User: The target is cell division protein ZapA from Eubacteriales: MTDIRKIEVEIFGEKHVIRGEGSEEHILELARAVDDKMHQIARRSPRLSLHQVAILTALNFADDLLKLQEEQEALLQLLDEKTE

The starting minibinder is: SSEERNRRAIRVLLNLLLAVLNGADTVEAIGAVYDAAKESLEEMAGEDIPEFRELAEELMSRLRSWIERNSS

Advisor: All structures and effects on binding discussed here are model predictions, not measurements.

User: How is L13F+L17V+I30Q in the binder likely to affect target engagement?

Advisor: Predicted engagement is far weaker. Originally, binder L13 meets target V34, T57 and A58, binder L17 meets target L30 and F61, and binder I30 meets target A62, L65 and L66. The candidate has no reliable pose, so disruption of this largely nonpolar fit is only an inference.

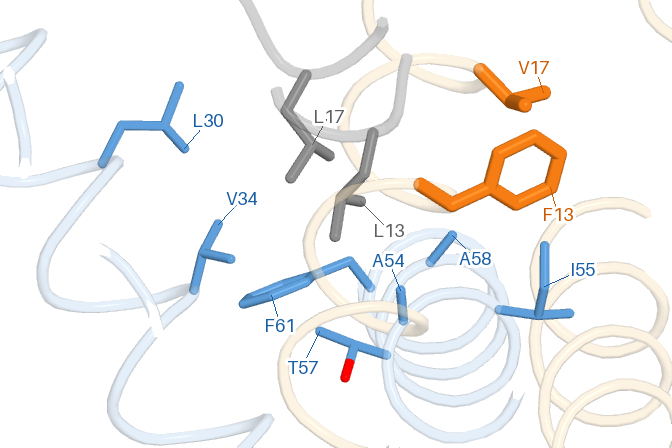
L13F+L17V overlaid on the earlier pose, with old side chains gray, new ones orange and target residues, including L30, V34 and F61, blue. These views use one predicted model apiece and draw its polar contacts as dashes; the discussion ignores those that don't recur across predictions.

User: Should R7T+I30Y+V33Y be considered a downgrade from the best design so far?

Advisor: Yes, a large predicted downgrade, with no dependable placement. Binder R7 ordinarily forms a salt bridge with target E14, while binder I30 and V33 flank target A62. Tyrosines may be too bulky there.

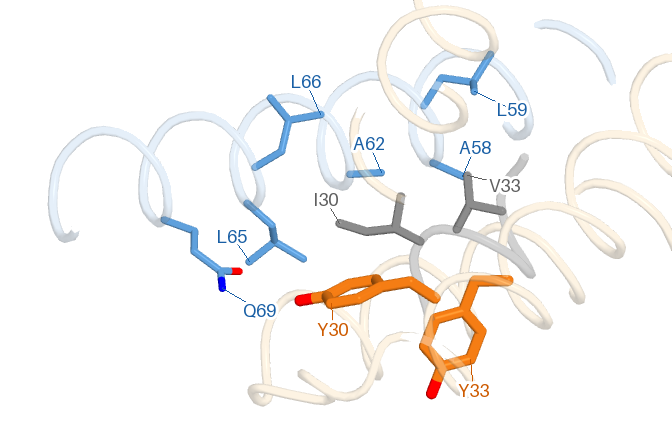
I30Y+V33Y overlaid on the earlier pose, near target A58, A62 and L66.

User: What is the expected binding outcome of T26P+E39R?

Advisor: Improved binding is expected, and both substitutions carry forward. In binder helix 2, P26 rests against target Q69, which threonine only grazes, while position 39 has no lasting contact either way. Proline's ring may fit more snugly, though its effect is not isolated.

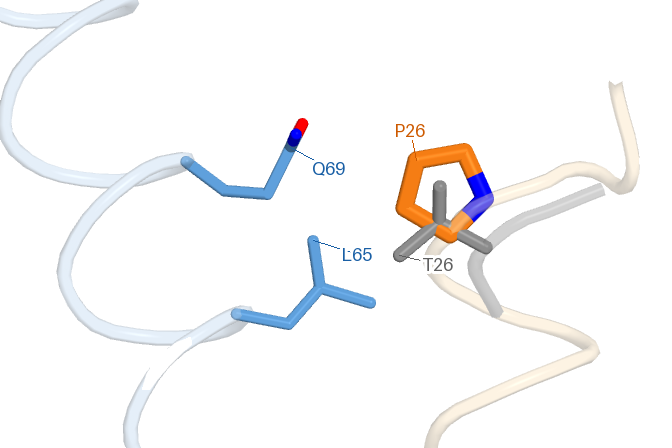
T26P beside target L65 and Q69.

User: Does E51N+L63F increase binding, decrease it or leave it unchanged?

Advisor: Predicted binding decreases. In binder helix 3, N51 loses glutamate's hydrogen bond to target S45. Binder F63 adds contacts with target L59 and D63, but binder M60 loses its own with that leucine, suggesting the ring competes for space.

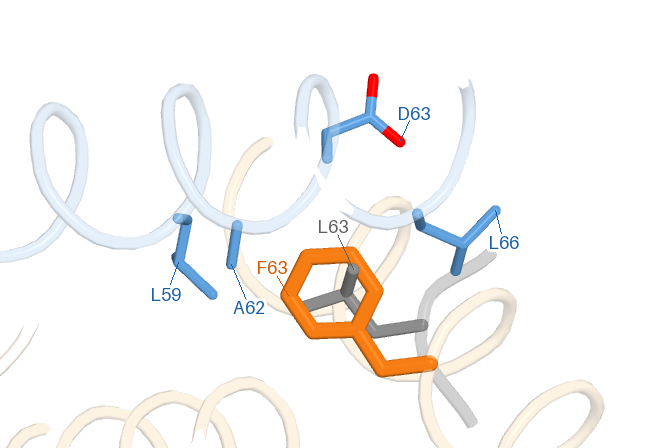
L63F among target L59, A62, D63 and L66.

User: Is binding enhanced by I30V+A37Y+S40T?

Advisor: No, it is predicted to diminish. Binder V30 no longer reaches target L66, and binder T40 lacks serine's hydrogen bond to target H51. Binder position 37 switches from target L59 to I55 and A58, and its tyrosine may crowd binder V33, which also loses contacts.

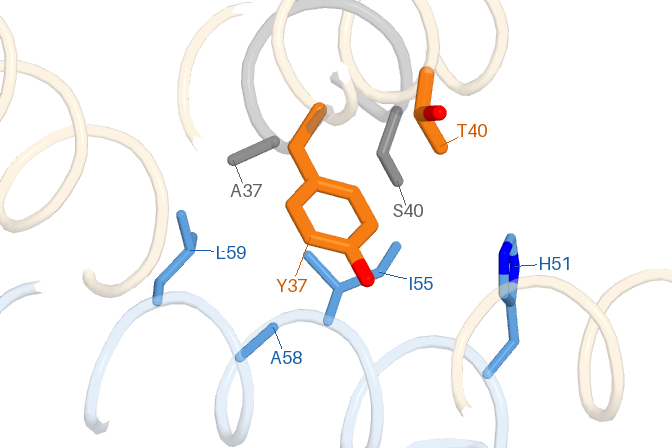
A37Y+S40T near target H51, I55, A58 and L59.

User: Predict the consequence of V33Y+F52Q for engagement.

Advisor: Much weaker engagement is predicted, without a trustworthy pose. Binder V33 normally sits against target A58, L59 and A62, and binder F52 against target Q52, I55 and L56. Added bulk at the first site or polarity at the second could be responsible.

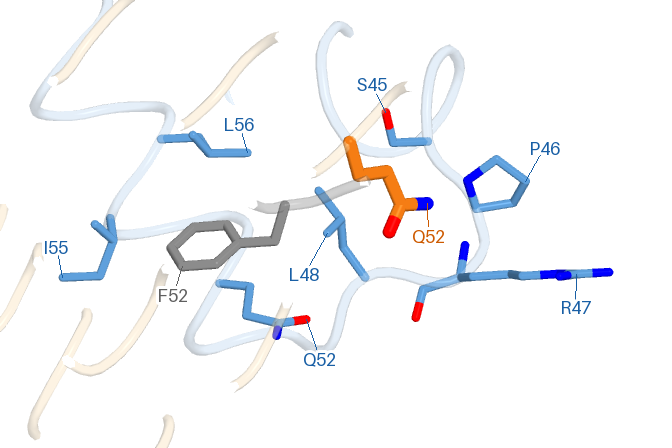
F52Q near target Q52, I55 and L56.

User: Would E51D+F52V be a downgrade?

Advisor: Yes, a large one in the predictions. The shorter binder D51 loses the hydrogen bond to target S45. Binder V52 touches target L48 and L56 but gives up Q52 and I55, plausibly because it lacks the ring's reach.

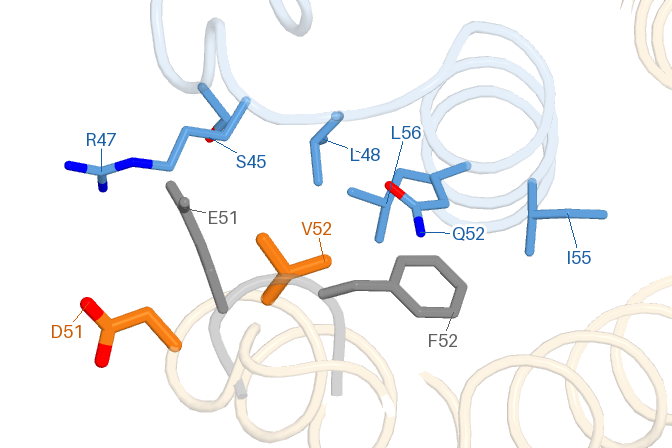
E51D+F52V with target S45, L48, I55 and L56.

User: What should we expect from A37Q+L63V?

Advisor: Diminished binding is expected. Binder V63 keeps target L66 but loses A62. Binder Q37 extends beyond target L59 to I55 and A58, perhaps disturbing its neighbours, since binder V33 loses target L59 and binder S40 loses its hydrogen bond.

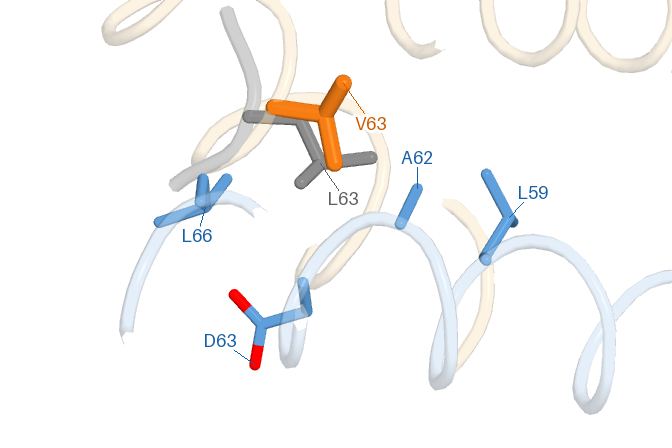
L63V beside target A62 and L66.

User: Classify the effect of R5L+F52I on binding.

Advisor: Greatly decreased, as modelled. Binder position 5 touches target H51 with either side chain, whereas binder I52 trades target Q52 and I55 for L48. That makes the missing phenylalanine the likelier cause.

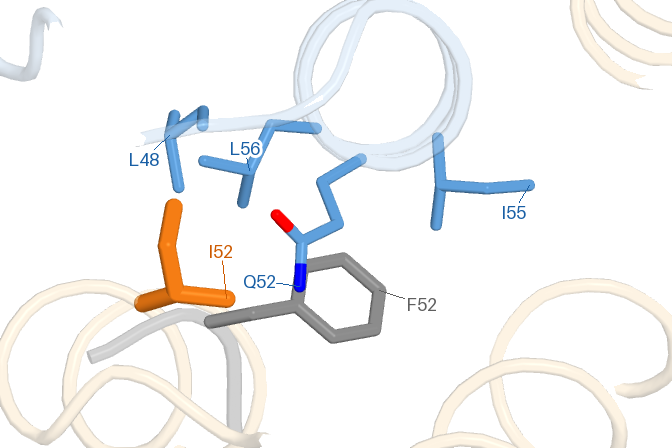
F52I with target L48, Q52, I55 and L56.

User: Does F52Q+L63S enhance binding?

Advisor: No, computed binding falls sharply, and the candidate's placement is uncertain. Polar groups replace the binder side chains covering target I55 and L56 at one site and A62 and L66 at the other, presumably sacrificing hydrophobic burial.

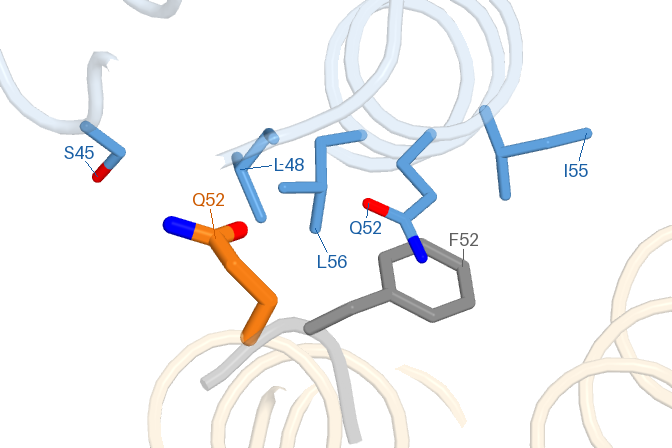
F52Q overlaid on the earlier pose, near target Q52, I55 and L56.

User: What would F52T+W66Y do to engagement?

Advisor: It is predicted to weaken greatly. Binder T52 touches target L48 and L56 but misses Q52 and I55, and neighbouring binder E51 loses its hydrogen bond. Binder Y66 retains target L66 and Q69 but drops tryptophan's contact with target E70.

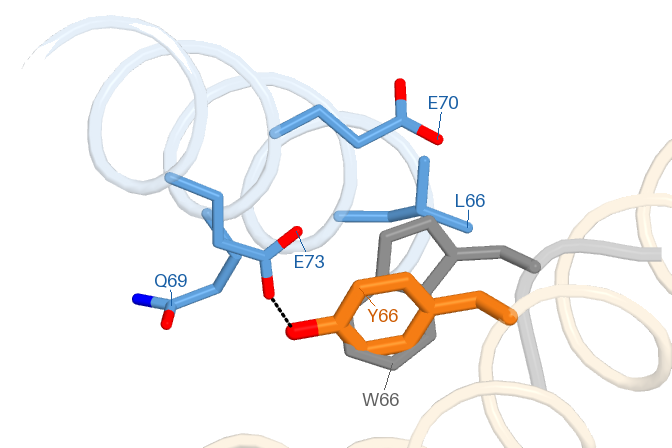
W66Y beside target L66, Q69 and E70.

User: Does R7T+L55I count as a downgrade?

Advisor: No, it is essentially a lateral move in the predictions and is not kept. Binder T7 loses the salt bridge to target E14 and only brushes H16, while binder I55 preserves leucine's contact with target L56. The salt bridge appears dispensable here.

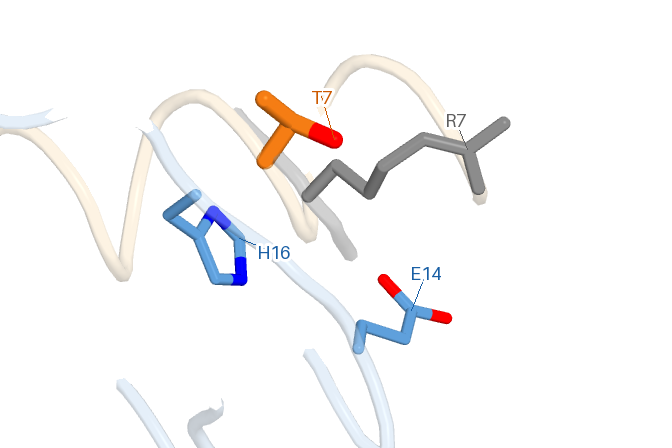
R7T near target E14 and H16.

User: What binding outcome is expected for L16F?

Advisor: Predicted binding improves, making this the best design so far. In binder helix 1, leucine makes no consistent contact, whereas phenylalanine reaches target F61, A62 and L65. Covering that nonpolar patch apparently outweighs losses elsewhere, including binder R7's salt bridge. As the only substitution, L16F earns the credit.

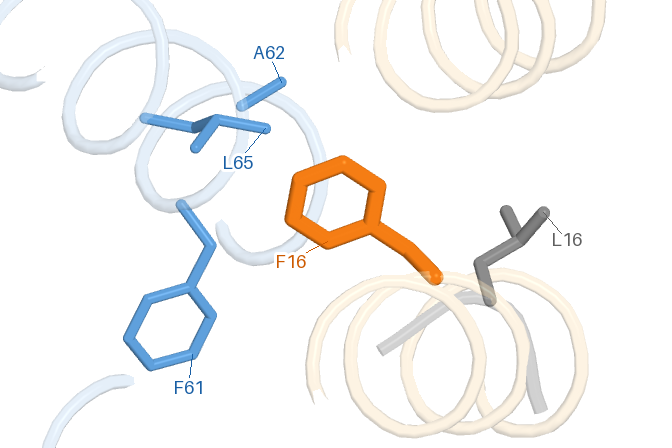
L16F with target F61, A62 and L65.

User: How would you classify binding with L13E+F52L?

Advisor: Decreased, by prediction. Binder L13 lies among target V34, M38, T57, A58 and F61, but glutamate touches only target A54, probably because burying a charge is costly. Binder L52 keeps target Q52 and L56 but loses I55.

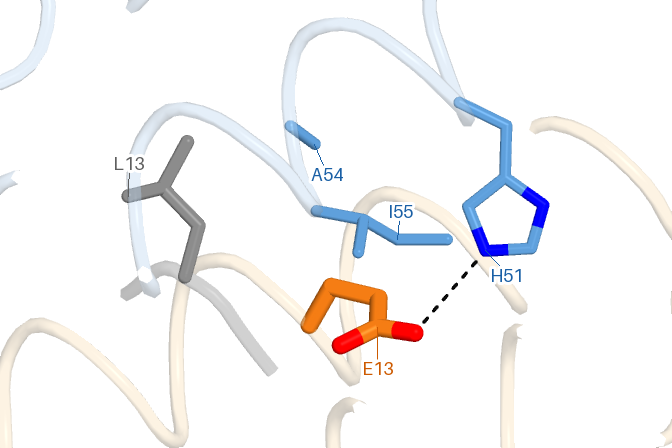
L13E near target H51, A54 and I55, with the old binder overlaid on the new pose.

User: Is binding enhanced with E51S+F52I+A56E?

Advisor: No, it is predicted to be far weaker, with no convincing pose. The candidate removes binder F52's ring and binder E51, which now bonds to target S45 and R47. It also puts a charge where binder A56 skims target L56 and L59. Any of these could contribute.

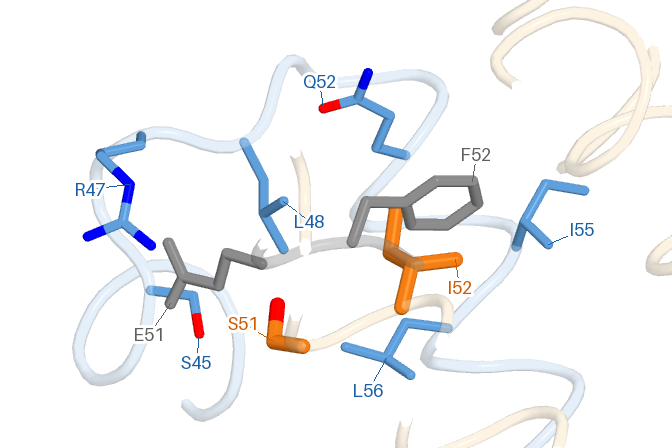
E51S+F52I near target S45, R47, I55 and L56.

User: Predict how M60I affects engagement.

Advisor: No real change is predicted, so binder M60 stays. Both side chains lean on target L59, suggesting that either hydrophobic shape serves.

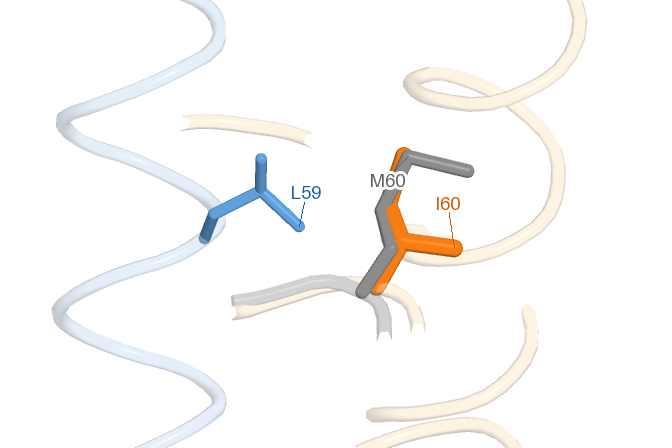
M60I beside target L59.

User: Is L13A+L21S+W66F a downgrade from the best design so far?

Advisor: No, it is a predicted upgrade, and all three are kept. Binder S21 replaces a glancing contact with target L30 with a hydrogen bond to target H26. Binder A13 retains only target V34 and A58, binder F66 keeps target L66 and Q69 but not E70, and binder R7 regains its salt bridge. The polar gains may offset the reduced packing, but no substitution can be credited alone.

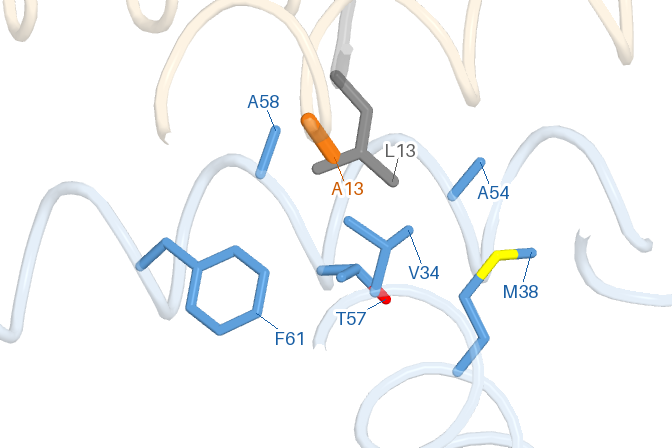
L13A among target V34, M38, A58 and F61.

User: Which design is best overall?

Advisor: The one carrying L13A+L16F+L21S+T26P+E39R+W66F, predicted to bind far better than the start: SSEERNRRAIRVALNFLLAVSNGADPVEAIGAVYDAAKRSLEEMAGEDIPEFRELAEELMSRLRSFIERNSS

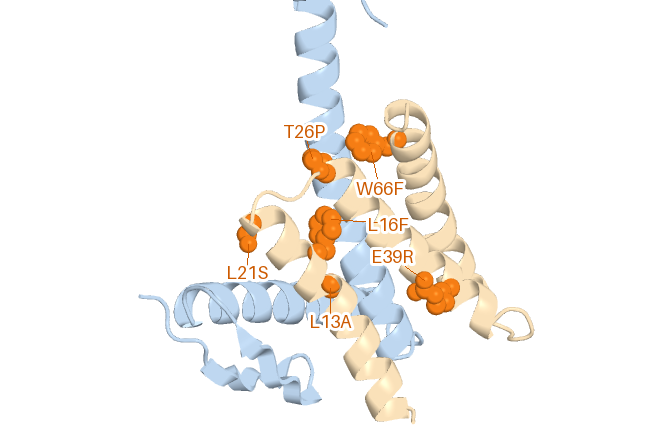
The final complex, with the target pale blue, the binder pale orange and side chains that differ from the start as orange spheres.

User: What does this target want from a binder?

Advisor: The predictions favor hydrophobic coverage of the target helix from I55 to L66. The clearest case is phenylalanine at binder position 16, facing target F61, A62 and L65. They also favor keeping binder F52 against target Q52, I55 and L56: every candidate replacing it fares worse, although each carries other substitutions.

On similarly combined evidence, the binder does best with aliphatic L17, I30, V33 and L63, a small A37, and proline at 26. Binder S21, S40 and E51 supply hydrogen bonds to target H26, H51 and S45, respectively. There is latitude in the binder for leucine or alanine at 13, methionine or isoleucine at 60, and tryptophan or phenylalanine at 66.

The predictions disfavor candidates with tyrosine at binder positions 30, 33 or 37, glutamate at 13 or 56, or smaller or polar replacements at 52 and 63.